Tuning a minibinder against an E2 ubiquitin-conjugating enzyme

The target is an E2 ubiquitin-conjugating enzyme from Spirurina. The site spans one face of its beta sheet, along with neighboring loops and the end of a helix.

Target sequence: MSSTNSTSQSALLLKRQLQDLKRSPVEGFSAGLRGDVEDIYKWEVVVLGPPDTPYEGGVFRATLDFPVDYPQRPPKMRFTSKIWHPNIDINGNVCISILHEPGDDRYGYEKPEERWLPVHTVETILLSVISMLADPNYESPANVDAANIPENAS

Starting minibinder, 66 residues: DAEEKLREAAASGAKKAIISADPDDYDSSLVLSKEMLERAVKNPKALKSLGKIIEEAGDGYVIPVR

All structures and binding effects here are predictions, not measurements, and may be mistaken. Each step alters the current lead, the best design so far. Changed positions always belong to the binder, and target residues are marked as such.

1. Do L to F at position 30 and A to T at position 46 make a better binder? Result: Yes, in prediction, and both are carried forward. On the binder's second strand, F30 keeps leucine's contacts with target S30, A31 and V46 and also reaches E44. In the third helix, T46 hydrogen-bonds to target G57, which alanine only rested against, and meets target L48 and V59. Either larger side chain may improve the fit.

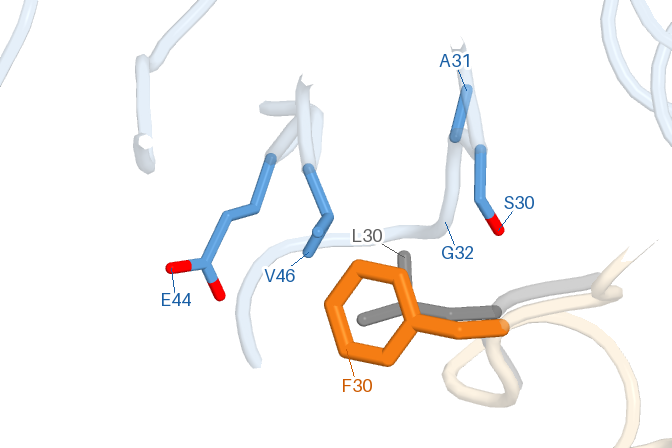
L to F at position 30 near target S30, E44 and V46, with the old side chain gray, the new orange and the target blue. The close-ups each come from a single predicted structure, whose polar contacts are dashed; the text goes by what most predictions agree on, which may be fewer bonds.

2. Should D to M at position 1, K to S at 45 and T to A at 46 go into affinity maturation? Result: No; they are predicted to undermine binding. Position 1 makes no lasting contact either way. S45 hydrogen-bonds to target G57, but A46 gives up target L48 and V59, which may cost more.

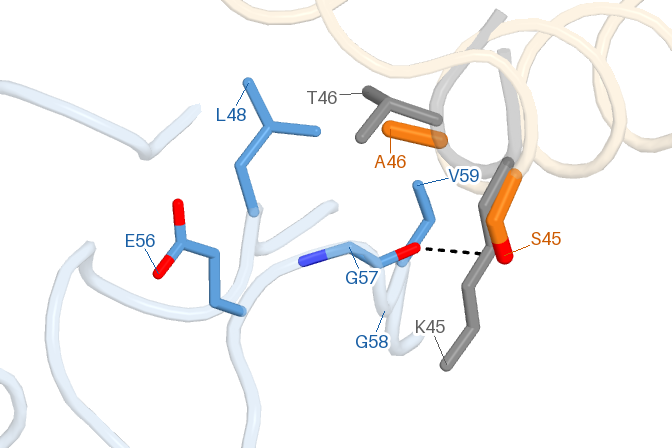
T to A at position 46 and K to S at 45, near target L48, G57 and V59.

3. What do D to E at position 27, L to E at 32 and I to V at 53 do to affinity? Result: They lower predicted affinity sharply. In the current lead, D27 pairs backbones with target L33, L32 grazes target S30, and I53 covers target V46 and R61. The variant cannot be placed reliably, so the cause stays open.

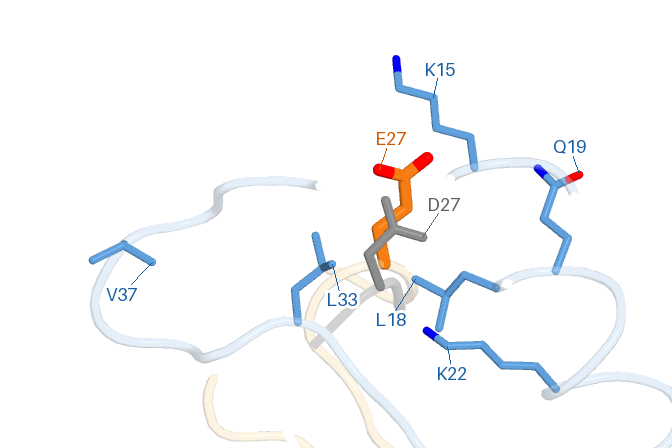
D to E at position 27, near target L18, K22 and L33.

4. Could Y to L at position 26, E to K at 35 and I to T at 53 weaken the interaction? Result: Yes, the modelled interaction is much weaker. Tyrosine's contact with target K22 goes, leaving the backbone hydrogen bond, and polar T53 trades target V46 for V59. Lost nonpolar contact may outweigh a new salt bridge from binder R39 to target E27.

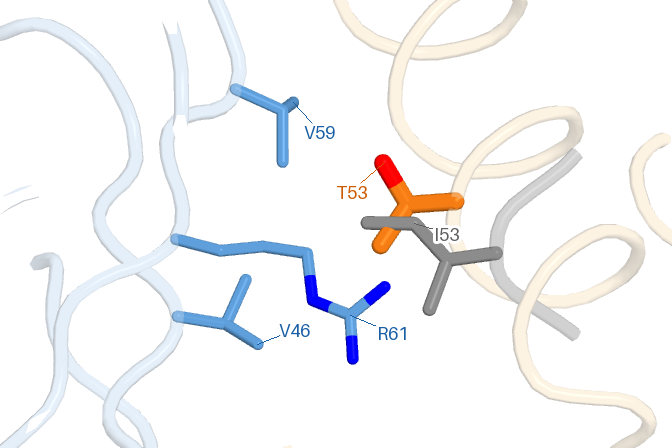
I to T at position 53, near target V46, V59 and R61.

5. Does the variant with K to E at position 16 and S to N at 29 lose affinity? Result: Yes, predicted affinity drops. Position 16 is peripheral before and after. S29 hydrogen-bonds to target K22, whereas N29 only brushes it, and binder D27 lets go of target L33. This loop may fit best with the smaller serine.

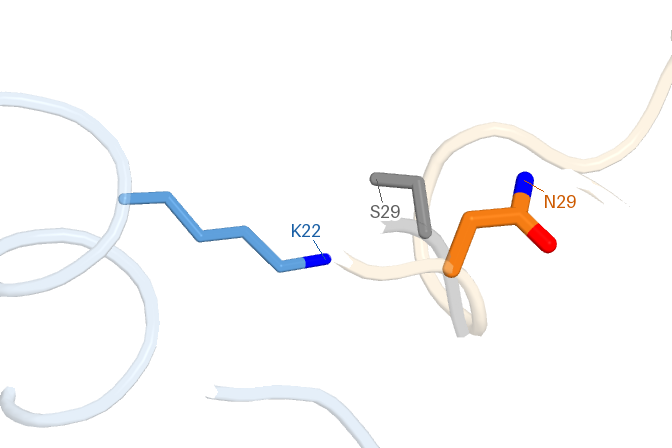
S to N at position 29, beside target K22.

6. Do R to L at position 39 and T to A at 46 improve the binder? Result: No, it is predicted to be far worse, with no dependable binding geometry. Leucine cannot reproduce arginine's hydrogen bond to the target G49 backbone, and alanine lacks the hydroxyl that bonds to target G57. Both losses could matter.

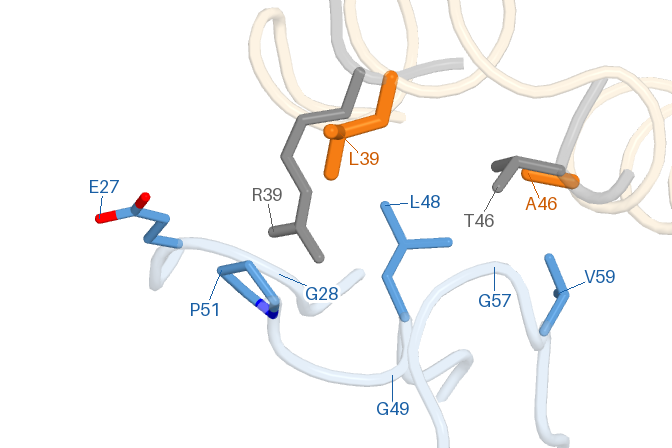
R to L at position 39 and T to A at 46, near target L48, G49 and G57.

7. Should Y to L at position 26 and K to R at 45 be taken into maturation? Result: No; computed binding suffers. R45 lies against target G57 just as lysine does. L26, however, hardly reaches target K22, and binder D27 separates from target L33, suggesting a loosened binder loop.

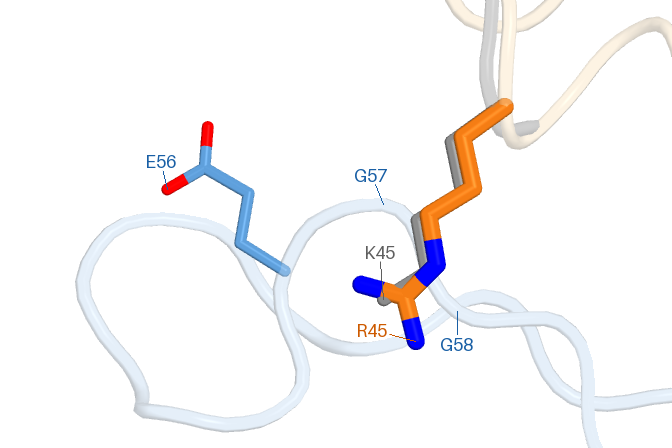
K to R at position 45, near target E56, G57 and G58.

8. How do S to M at position 33 and E to N at 35 affect affinity? Result: Predicted affinity falls steeply. Small S33 sits against target P25, where methionine may be too bulky. E35 hydrogen-bonds to target G28 despite the like charge of target E27 nearby. The variant's placement is too uncertain to explain the loss.

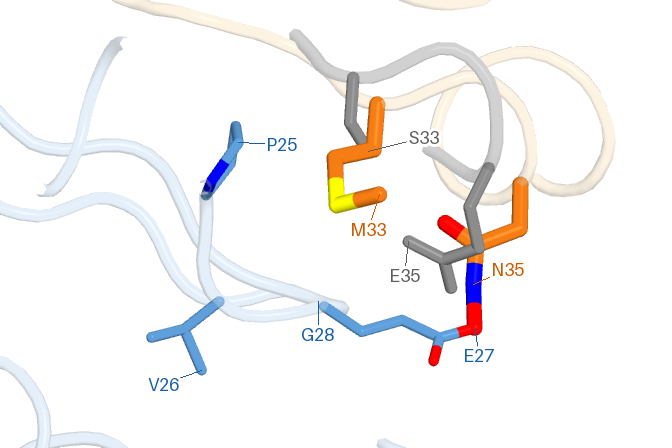
S to M at position 33 and E to N at 35, near target P25, E27 and G28.

9. Could K to R at position 45 and S to G at 49 weaken the interaction? Result: Unlikely; they are expected to strengthen it, and both join the current lead. Beyond lysine's contact with target G57, R45 reaches target G58 and hydrogen-bonds to the target E56 backbone. Binder G49 largely withdraws from target V59. Since arginine lacks these extra contacts in step 7, glycine may help it settle.

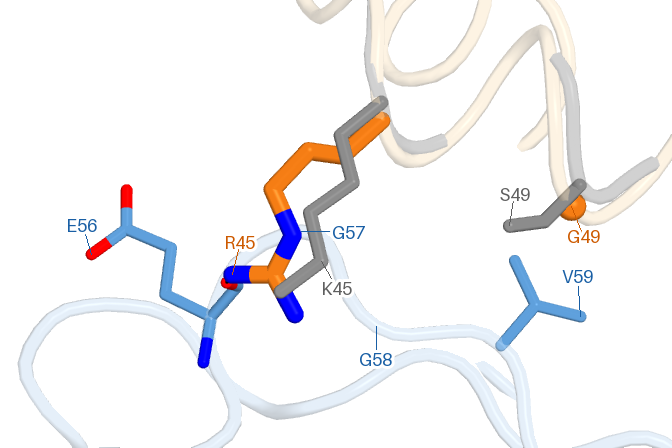
K to R at position 45 and S to G at 49, near target E56 through V59.

10. Does the variant with K to R at position 16 and Y to P at 26 lose affinity? Result: Yes, a loss is predicted. R16 stays as marginal as lysine. P26 keeps the backbone hydrogen bond to target K22 but not the aromatic ring's contact, and binder D27 leaves target L18. The ring may help organize this loop.

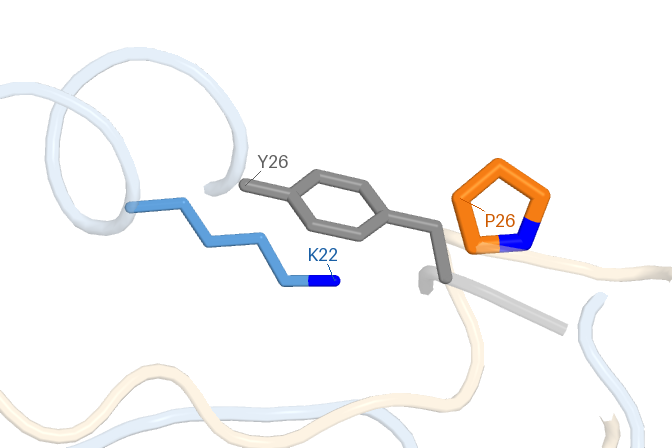
Y to P at position 26, beside target K22.

11. Do M to Q at position 36, V to A at 41 and T to A at 46 make a better binder? Result: No, a far worse one in prediction, with no trustworthy placement. In the second helix, M36 lies across target G28, F29, S30 and L48, a patch that may disfavor a polar amide. V41 has no stable target contact, while T46 bonds to target G57. The effects cannot be separated.

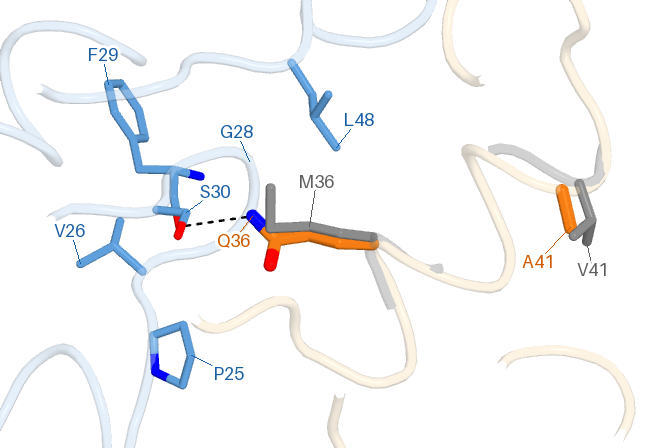
M to Q at position 36 and V to A at 41, with target G28, F29, S30 and L48.

12. Should T to A at position 46, I to V at 53 and A to M at 57 go into maturation? Result: Yes; they are predicted to boost binding, and all enter the current lead. A46 keeps the backbone bond to target G57 but loses target L48. V53 keeps target R61 but loses target V46, and position 57 never steadily touches the target. The contacts do not explain the gain.

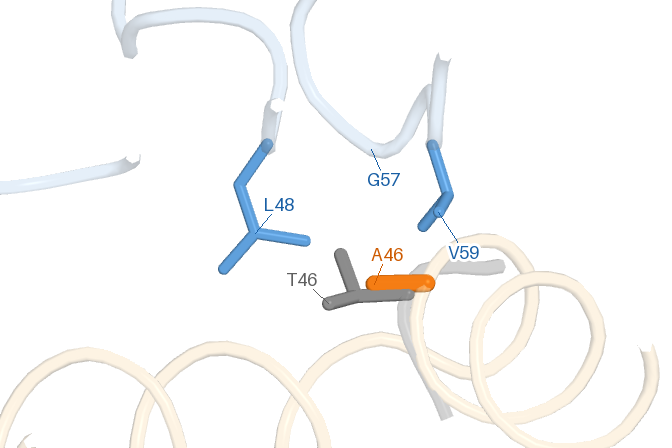
T to A at position 46, near target L48, G57 and V59.

13. What do S to N at position 29, F to Y at 30 and R to Y at 45 do to affinity? Result: They greatly lower computed affinity. Y30 gains hydrogen bonds to target G32 and L33 but leaves target S30 and V46. N29 loses serine's side-chain bond to target K22, and Y45 loses target E56 and G58. The new bonds apparently cannot compensate.

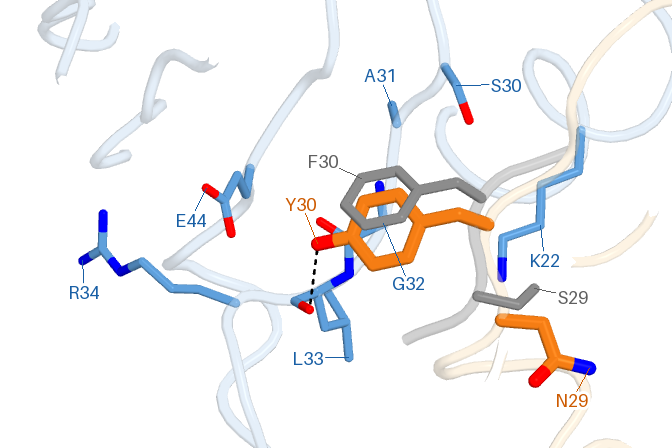
F to Y at position 30 and S to N at 29, near target K22, G32 and L33.

14. Could M to Q at position 36 and A to Q at 46 weaken the interaction? Result: Yes, a large weakening is predicted. Q46 preserves alanine's contacts, but Q36 retains only target L48 from methionine's patch, and binder R39 loses target L48 and G49. That points toward position 36, without isolating it.

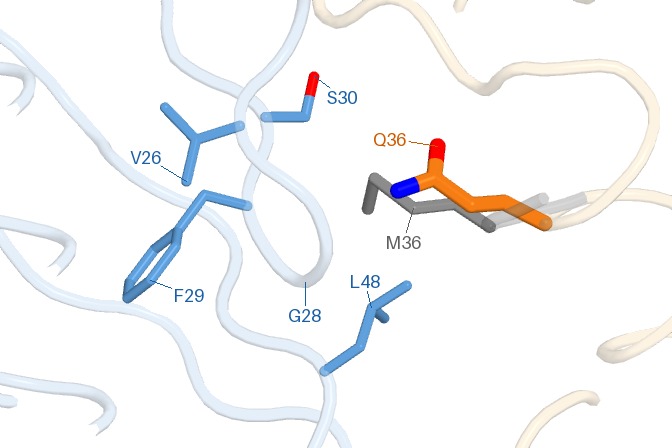
M to Q at position 36, near target G28, F29, S30 and L48.

15. Does the variant with Y to E at position 26 and G to S at 49 lose affinity? Result: Yes, modelled affinity declines. Despite its opposite charge, E26 only skims target K22, which tyrosine holds closely. S49 regains target V59 while binder R45 slips off target G58, so either change may be responsible.

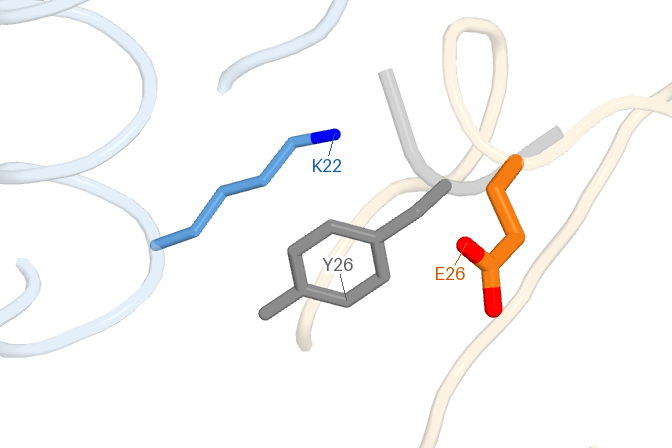
Y to E at position 26, beside target K22.

16. Do M to N at position 36, R to Y at 45 and E to Q at 56 improve the binder? Result: No, predicted binding is far worse, and no convincing complex emerges. Asparagine is shorter and more polar than methionine, tyrosine replaces the arginine bonded to target E56, and neutral glutamine cannot keep the salt bridge to target R61. Each could contribute.

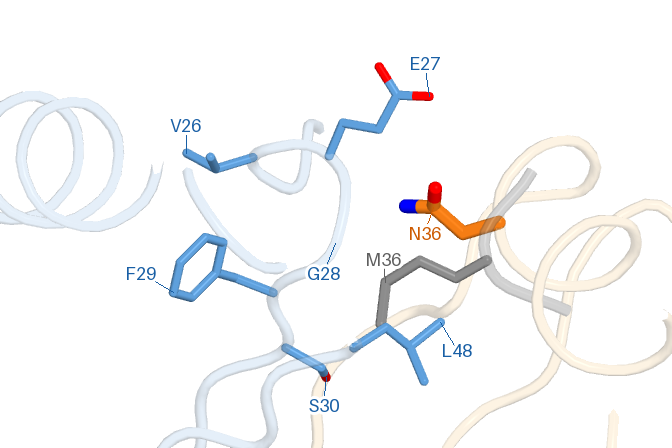
M to N at position 36, overlaid on the earlier design's pose, near target F29, S30 and L48.

17. Should E to L at position 35 and A to E at 46 be taken into maturation? Result: No; they are expected to undermine binding severely. Position 35 goes from no steady contact to grazing target E27 and L48. E46 leaves target G57 for V59, the binder shifts, and its R45 loses target E56 and G58. A charge may fit poorly against this target loop.

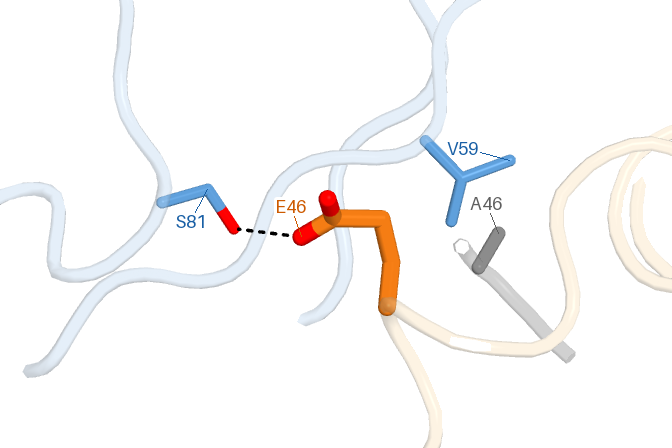
A to E at position 46 near target V59 and S81, with the old binder overlaid on the new pose.

18. What do M to L at position 36, R to F at 39 and A to M at 46 do to affinity? Result: Predicted affinity plunges, and the binder's position becomes uncertain. Branched leucine may not match methionine's fit, phenylalanine cannot hydrogen-bond to target G49, and M46 adds bulk beside target G57. Hydrophobicity alone seems insufficient.

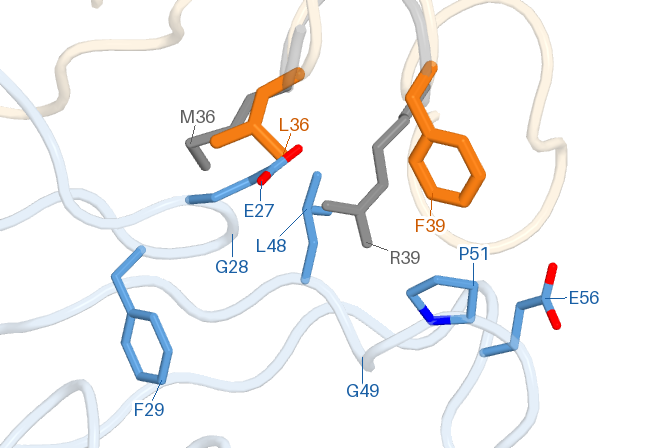
M to L at position 36 and R to F at 39, overlaid on the earlier design's pose, near target F29, L48 and G49.

The best design comes from step 12 and is predicted to bind far better than the start. It carries F30, R45, G49, V53 and M57, with position 46 back to alanine.

Its sequence: DAEEKLREAAASGAKKAIISADPDDYDSSFVLSKEMLERAVKNPRALKGLGKVIEEMGDGYVIPVR

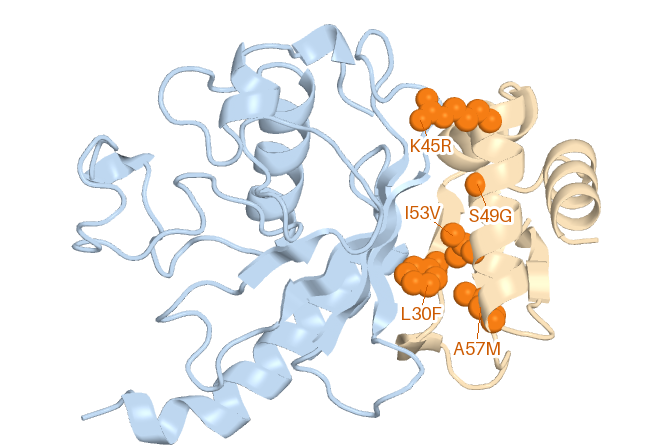
The whole complex, with the target pale blue, the binder pale orange and side chains that differ from the start as orange spheres.

What does this target want? The predictions favor a binder loop with aromatic Y26, D27 and small, polar S29 gathered around target K22, followed by a nonpolar ring at position 30 over the target's sheet. In the second helix, they favor flexible, nonpolar M36 beside target F29 and L48, and R39 reaching the target backbone. In the third, they favor R45 together with tiny G49, alanine or threonine at 46, nonpolar side chains at 50 and 53, and an acid at 56 facing target R61.

Because changes come in groups, the warnings are inferences. The predictions disfavor variants that remove the ring at 26, put asparagine at 29, place an acid at 46, or replace E35, M36 or R39.